# Side-chain changes in a minibinder against the transketolase N-terminal subunit

The starting design was an 80-residue helical minibinder, modelled against the N-terminal subunit of transketolase. All structures here were computed, and every effect on binding is an estimate drawn from them that no experiment has checked.

Target sequence: MNVNVRIRYLKNLCTQVRRDILRMVNNANSGHPGGSLGCTEFFVALYQEIMHYDPKKFSMEGKAEDHFFLSNGHISPVYYSVLARSGFFSIKELSSFRKLNSRLQGHPSVHGNLPGIRISSGSLGQGMSVSIGVAISKKLSKDNNSLIYSLHGDGELNEGQIWESVLYAGSKGIDNYIATVDYNRQQIDGNTDEVLPLGNLKKKFESFDWKVLEELKGNNIQKVINILKKAKNETGKGSPVIIILYTEMGYGVDFMVGNNVWHGKSPNEEELKKALFQLPETLGDFPKI

Starting binder sequence: SIRAIFLKILRLLRRQLREAREVLRDGERISDGEARNLEGSVAAQADVLRDVDTRESRQIRRVGRQIIRVLRRILRRQRQ

The predicted pose of the binder on its target:
Amino acid sequence: MNVNVRIRYLKNLCTQVRRDILRMVNNANSGHPGGSLGCTEFFVALYQEIMHYDPKKFSMEGKAEDHFFLSNGHISPVYYSVLARSGFFSIKELSSFRKLNSRLQGHPSVHGNLPGIRISSGSLGQGMSVSIGVAISKKLSKDNNSLIYSLHGDGELNEGQIWESVLYAGSKGIDNYIATVDYNRQQIDGNTDEVLPLGNLKKKFESFDWKVLEELKGNNIQKVINILKKAKNETGKGSPVIIILYTEMGYGVDFMVGNNVWHGKSPNEEELKKALFQLPETLGDFPKI
Amino acid sequence: SIRAIFLKILRLLRRQLREAREVLRDGERISDGEARNLEGSVAAQADVLRDVDTRESRQIRRVGRQIIRVLRRILRRQRQ
């Protein structure tokens, strides 16, 4: 396929995913649009260009397939949208986000048997230790060509327990694991650096024997694809890999970008209309039921 | 595959054309934002295809032009 055609298509897919995110949280009158909008390129790149999987033959064991775990589970709208548009389930089901008895709960859960979900996300971001456990299991089972991916919010790095996992993975050389930190400096209470400074993240991870990569343009689909490919090339060398990915919360909507109000506020009907006028329909909206 | 992408695009544009024709047929109105979104959708697909010349890409362009013609008719009626 022509590389330029593919990239232009993926940009259109990002626009369509952003429409899905906003329509899902509006329809539920709840949810977290800001981080979902900011991570759109990461999810599109990961599922469309990077991970090895077959959505038509999904199984919980996923032998010879890459696995992904979302630790900051509140940005589930982007995750559900990208799973559906990657063929794991019908986009029609996106209308059921956060509805009673839906498979699309506010945080991903294995209990609903939604294809594409293998690990439940807790509210406190326990995803790194779970991801490391899966990475170890892959090595023990001789599934040596599969990689484990996870995504973390920058606020999770304020929790001491994540650093125990970082220490363990580095000291044990868990090298089939790529973590990504969504660094947008936004939490419910304000800018992350203003609330609890994280210091020099690169130096911290390097001191625990991690390979650290950075991408300053986390809302540029080509750059996100490139940094994920670089991360894959660093696997198998005796160190876990982390990407510090710089994103803008609320990216794609002029009144949401960089505004932490939209971390956990769902748009009302008028706000939704204003947002969708900036995000043309490119691959078909899911039907509302 | 590139063919699968083009079929998805065609499905969207054909739905949009049907809906636009229904708006025109029924005498309904379209908002400025809805009109901009429809134009933006057609333009976004033209951008994907701008250096591709296949049977499918020509069909996509044809449906896109039909959408724009129907939209212009709706807007002219609304100004009267």

The binder laid its first two helices across two parts of the target: the helix that begins the chain, and a stretch near its far end, mostly loop. From the binder's first helix, Ile2 and Ile5 rested against target Met1, with Ile5 also reaching Tyr9. Binder Leu12 lay on the target loop at Glu281, Thr282 and Leu283, and binder Arg15 formed a salt bridge with Glu281.

On the binder's second helix, Asn37, Ser41 and Gln45 made hydrogen bonds to the target backbone in and beside that loop. Further along, binder Ala44 had a backbone hydrogen bond to target Asn12, while binder Asp47, Val48, Arg50 and Asp51 gathered around target Arg8. This design was the first running best, and each mutant was built on the running best of the moment.

1. Changing alanine 44 to aspartate, in the binder's second helix, gave a much poorer predicted binder. Alanine had sat close enough for a backbone hydrogen bond with target Asn12. The mutant could not be placed reliably on the target, so its contacts are unknown, but a larger, charged side chain may be hard to fit where the chains approach so closely.

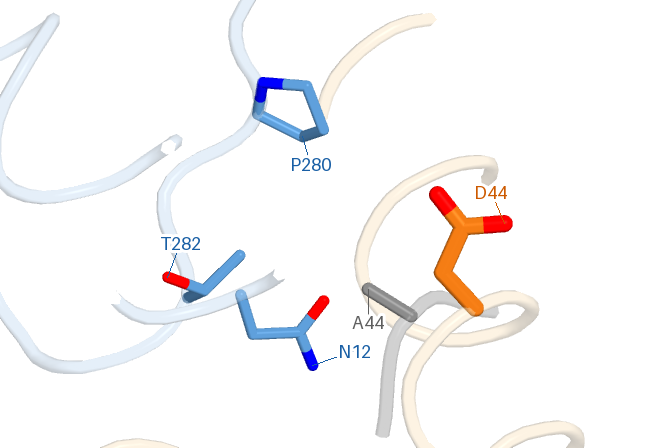
Alanine 44 to aspartate, laid onto the earlier pose near target Asn12, Pro280 and Thr282, with the old side chain gray, the new one orange and target residues blue. Here and below, any dashes link polar atoms that lie close in one sampled model; the text counts only contacts that most of the models share.

2. With isoleucine 5 to tyrosine and arginine 50 to aspartate together, computed binding went down sharply. In the first helix, Tyr5 kept isoleucine's contacts with target Met1 and Tyr9 and added Leu283. In the loop after the second helix, Asp50 replaced a like-charge encounter with target Arg8 by a salt bridge. These apparently helpful contacts do not explain the loss, and neither substitution can be blamed alone.

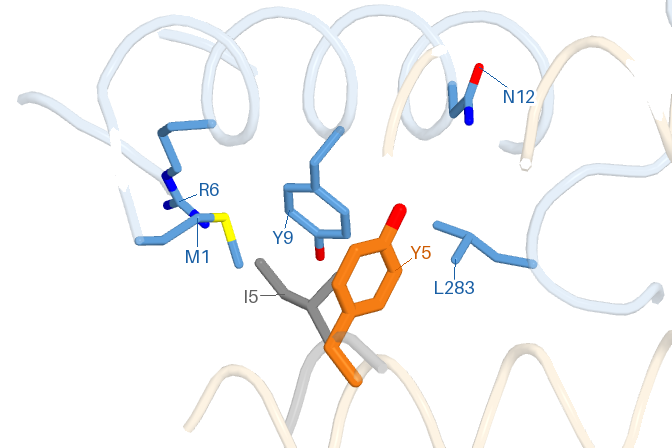
Isoleucine 5 to tyrosine, with target Met1, Arg6, Tyr9, Asn12 and Leu283.

3. Lysine 8 to aspartate, in the first helix, left predicted affinity about the same. Lysine had only grazed target Tyr9, whereas aspartate formed a hydrogen bond with it, and binder Val48 also came against that ring. The new bond may have done little more than repay the cost of taking water away from a carboxylate. Lys8 was retained.

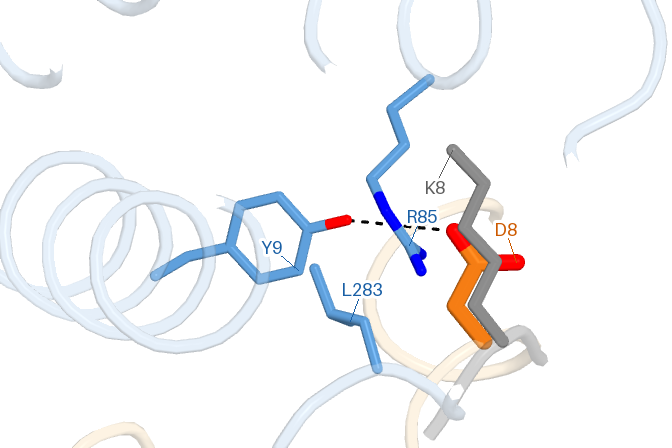
Lysine 8 to aspartate, with target Tyr9, Arg85 and Leu283.

4. The mutant carrying asparagine 37 to lysine was predicted to bind far more weakly. From the second helix, asparagine had hydrogen bonded to the backbone of target Leu276 and Glu281 while resting on Pro280. Lysine instead lay against Glu281 and paired with target Asp285, but it also brought its positive charge near target Arg19. The binder shifted, gaining some contacts elsewhere while its Leu12 lost Glu281 and Thr282. A salt bridge was apparently a poor trade for a short amide matched to the backbone.

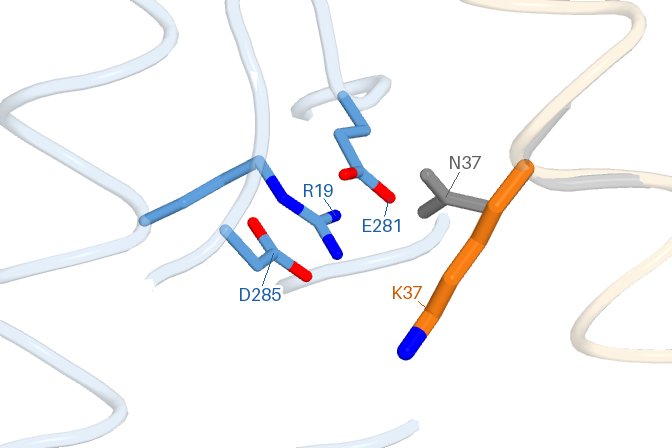
Asparagine 37 to lysine, with the old binder laid onto the new pose beside target Arg19, Glu281 and Asp285.

5. Serine 31 to asparagine was strongly disfavored by the calculation. This serine, in the loop joining the binder's first two helices, had no lasting contact with the target, yet the mutant had no dependable binding position. Contacts do not account for this. One possibility is that serine helps start the second helix, a job it often does in proteins.

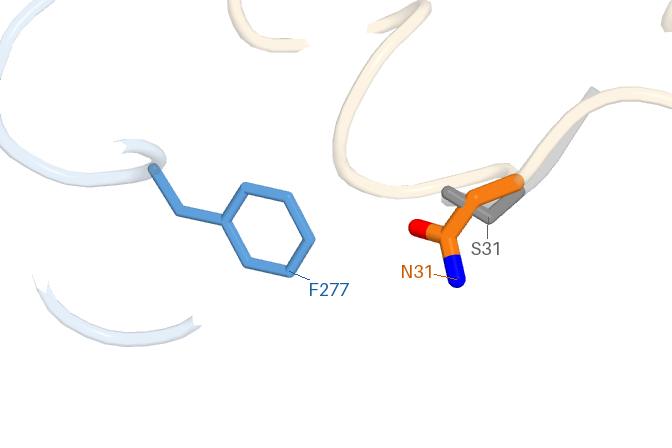
Serine 31 to asparagine, laid onto the earlier pose, with target Phe277.

6. Computed binding was essentially unchanged by serine 41 to leucine, in the second helix. Serine's hydrogen bond to the backbone of target Glu281 gave way to leucine lying against Glu281 and Thr282. The binder moved, with Ile2 and Ile5 leaving target Met1 for residues further along the chain and Leu12 losing Glu281. The gains and losses seem to have cancelled, and the substitution was not kept.

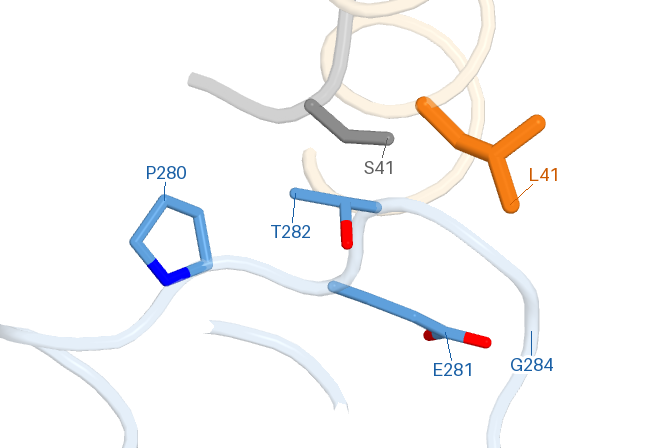
Serine 41 to leucine, with target Pro280, Glu281, Thr282 and Gly284.

7. Alanine 44 to threonine lowered predicted affinity. The backbone hydrogen bond to target Asn12 disappeared, and threonine made only glancing contact with Asn12, Pro280 and Thr282. Together with the aspartate result, this suggests that the site has little room to spare, although both replacements are also less suited to a helix than alanine.

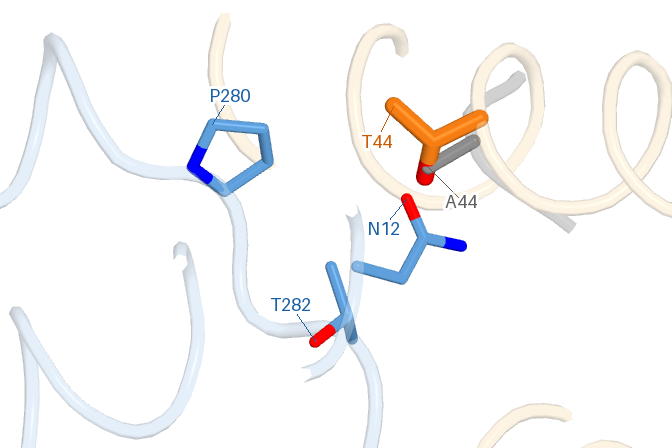
Alanine 44 to threonine, with target Asn12, Pro280 and Thr282.

8. Changing serine 31 to tyrosine made a far poorer predicted binder. As with asparagine, the model could not settle how the mutant sat on the target. Since two quite different side chains fared badly at a position with no steady contact to lose, serine probably matters to the shape of the binder's own loop.

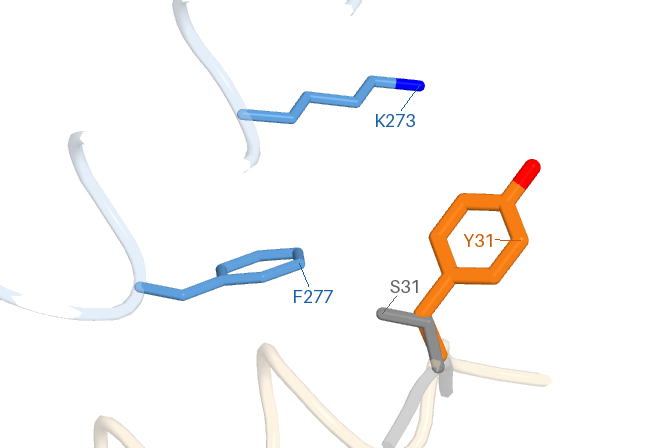
Serine 31 to tyrosine, laid onto the earlier pose, with target Lys273 and Phe277.

9. Predicted affinity was much lower after valine 48 to glutamate. Near the end of the second helix, valine had leaned on target Arg8 and made a backbone hydrogen bond to it. Glutamate might seem a natural partner for arginine, but no trustworthy arrangement of the complex emerged. The position may need a compact nonpolar group to lie against the arginine's carbon chain.

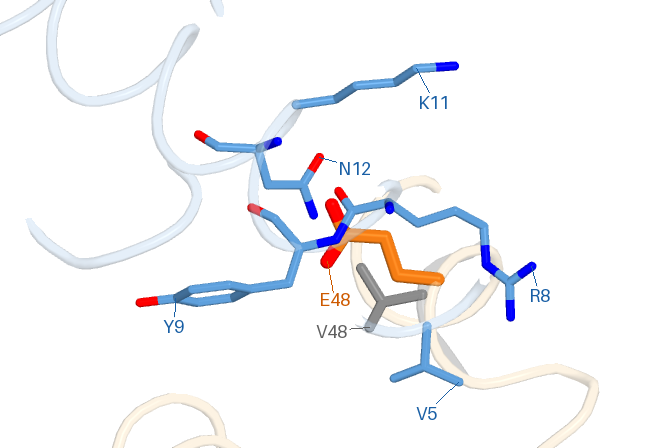
Valine 48 to glutamate, laid onto the earlier pose, with target Val5, Arg8, Tyr9, Lys11 and Asn12.

10. Aspartate 51 to leucine sent computed binding steeply down. From the loop after the second helix, aspartate had formed a salt bridge with target Arg8, whereas leucine found no regular partner on the target. Loss of that charge pair is the simplest explanation, since a hydrocarbon side chain has nothing to offer arginine's charged tip.

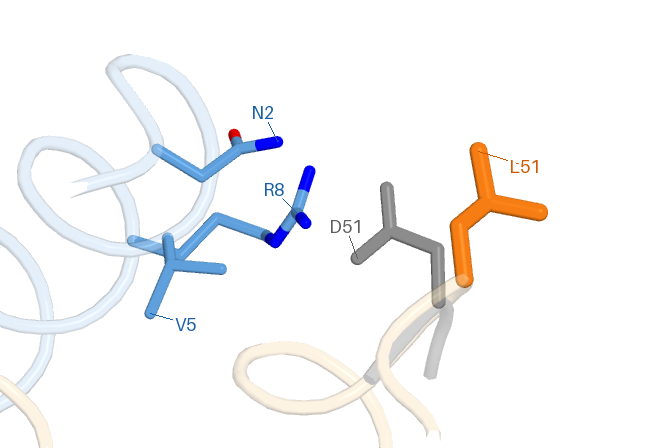
Aspartate 51 to leucine, with target Asn2, Val5 and Arg8.

11. With glutamine 16 to lysine, in the first helix, the design was predicted to bind about as tightly as the running best. Glutamine had only brushed target Glu281, and lysine formed a salt bridge with it. Meanwhile binder Ile5 lost contact with target Met1, which may have offset any benefit. The running best stayed as it was.

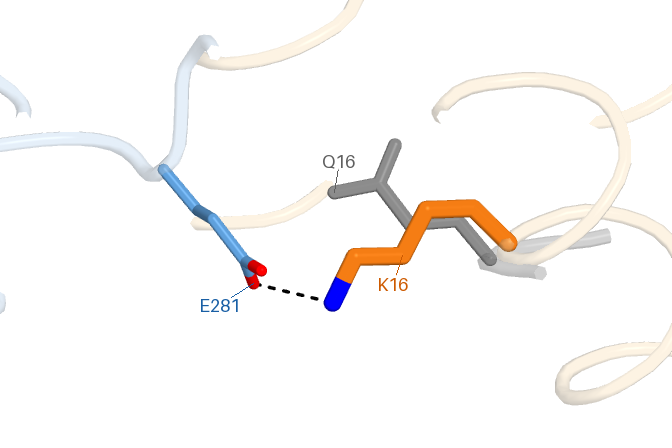
Glutamine 16 to lysine, with target Glu281.

12. The calculation disfavored glutamine 45 to histidine, in the second helix. Histidine preserved the hydrogen bond to the backbone of target Thr282 and also pressed against that residue, while binder Ile5 lost target Met1. The local contacts give no clear reason for the decline, though a rigid ring may be harder to accommodate here than flexible glutamine.

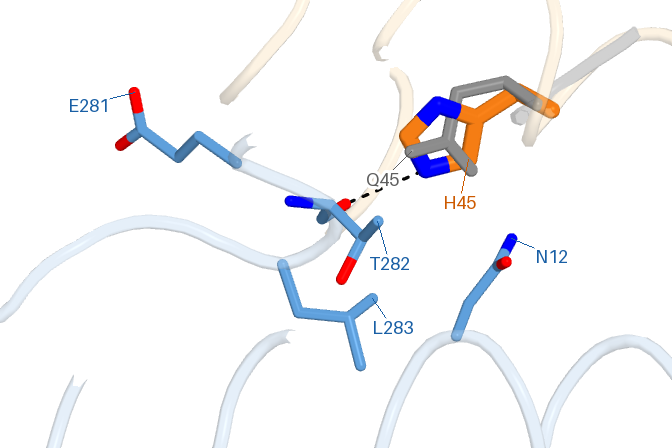
Glutamine 45 to histidine, with target Asn12, Glu281, Thr282 and Leu283.

13. Asparagine 37 to tyrosine was predicted to bind much more weakly. Where asparagine had linked the backbone of target Leu276 and Glu281, tyrosine left the binder's placement uncertain. Like lysine, it is longer than asparagine and lacks an amide that can both donate and accept hydrogen bonds, so reach and bonding geometry probably both matter here.

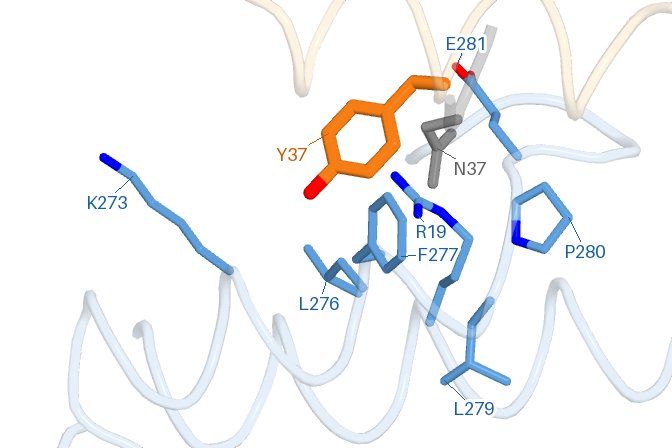
Asparagine 37 to tyrosine, with target residues including Arg19, Leu276, Phe277, Pro280 and Glu281.

14. Changing leucine 12 to phenylalanine, in the first helix, gave a better predicted binder. The ring kept leucine's contacts with target Glu281, Thr282 and Leu283 and extended them to Gly284. Elsewhere, binder Ile2 gained target Val5 and binder Ile5 lost Met1. Glycine leaves its backbone accessible, and a broad, flat ring plausibly covers such a surface better than leucine does. This mutant became the running best.

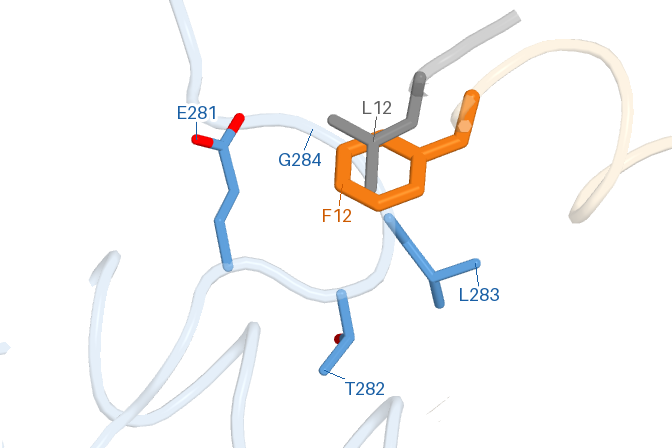
Leucine 12 to phenylalanine, with target Glu281, Thr282, Leu283 and Gly284.

15. Aspartate 26 to asparagine and glutamine 45 to serine, made together on the Phe12 design, raised predicted affinity. Position 26, in the first helix, had no persistent target contact before or after. At position 45, serine gave up the hydrogen bond to the backbone of target Thr282 and only skimmed Asn12 and Thr282. The contacts therefore do not explain the gain. Less crowding at 45 or one less negative charge at 26 could have helped, but neither was tested alone. Both were carried forward.

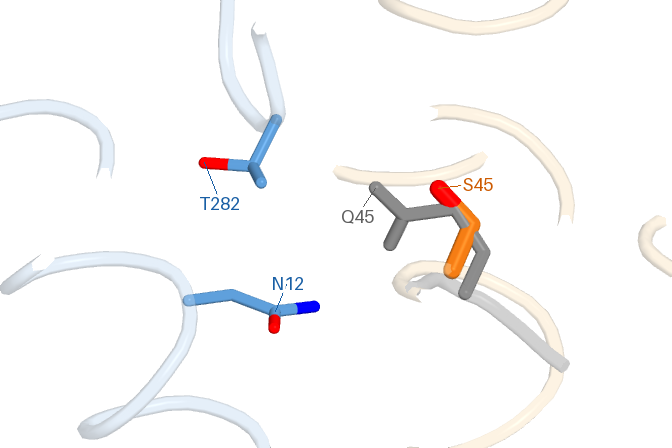
Glutamine 45 to serine, with target Asn12 and Thr282.

16. Computed binding held roughly steady with glycine 33 to alanine, near the start of the second helix. The added methyl group turned a marginal contact with target Phe277 into a firmer one. So small a patch at the edge of the interface apparently counted for little, and the running best kept Gly33.

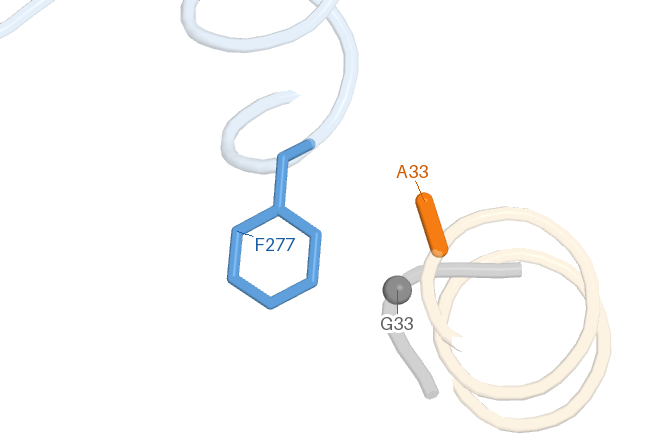
Glycine 33 to alanine, with target Phe277.

17. Glutamine 16 to lysine, now made alongside Phe12, Asn26 and Ser45, was predicted to bind more tightly. As in mutant 11, a faint contact with target Glu281 became a salt bridge, but this time no contact was lost elsewhere. Phe12, one helical turn away and also touching Glu281, may have made the charge pair more useful, although the other changes could have contributed. The substitution was kept.

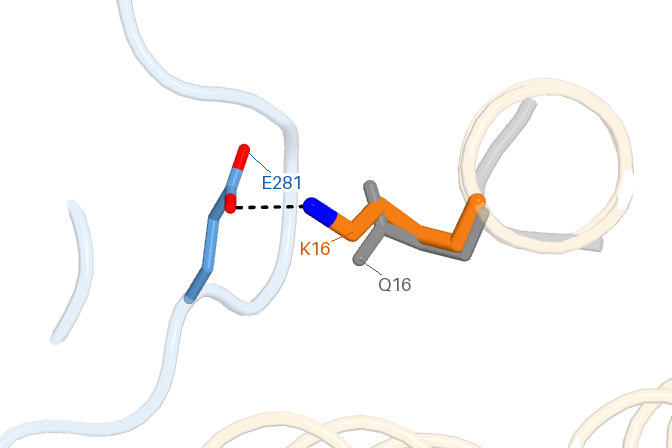
Glutamine 16 to lysine, shown beside target Glu281.

The best design overall combined leucine 12 to phenylalanine, glutamine 16 to lysine, aspartate 26 to asparagine and glutamine 45 to serine. It was a far better predicted binder than the start, and its interface was modelled with confidence.

Final binder sequence: SIRAIFLKILRFLRRKLREAREVLRNGERISDGEARNLEGSVAASADVLRDVDTRESRQIRRVGRQIIRVLRRILRRQRQ

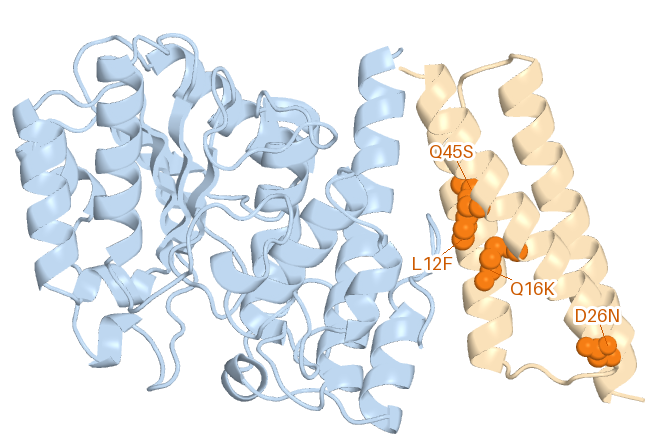
The whole final complex, with the target pale blue, the binder pale orange and the side chains that differ from the start as orange spheres.

The predictions favor a binder that holds both the target's late loop and its first helix. Against the loop, they favor an aromatic ring at binder position 12, covering target Glu281 through Gly284, and lysine at 16 to pair with Glu281, though that lysine helped only after the other substitutions were in place. Asparagine was preferred at 37, where it bonded to the target backbone. Position 41 accepted either serine or leucine. Serine at 45 was favored in company with asparagine at 26.

Against the target's first helix, the predictions favor a small alanine at binder position 44 beside target Asn12, with a nonpolar valine at 48 and an acidic aspartate at 51 around target Arg8. In the final model, binder Ile5, Lys8 and Val48 also met target Tyr9, while binder Ile2 and Leu49 touched target Asn2 and Val5, respectively.

The calculations argue against long or bulky replacements for binder Asn37, larger polar side chains at 44, histidine at 45, a negative charge at 48 and removal of the charge at 51. They also favor leaving binder Ser31 alone, even though it made no steady contact with the target. An added salt bridge or hydrogen bond did not by itself guarantee higher predicted affinity, so each new contact is best weighed against whatever it displaces.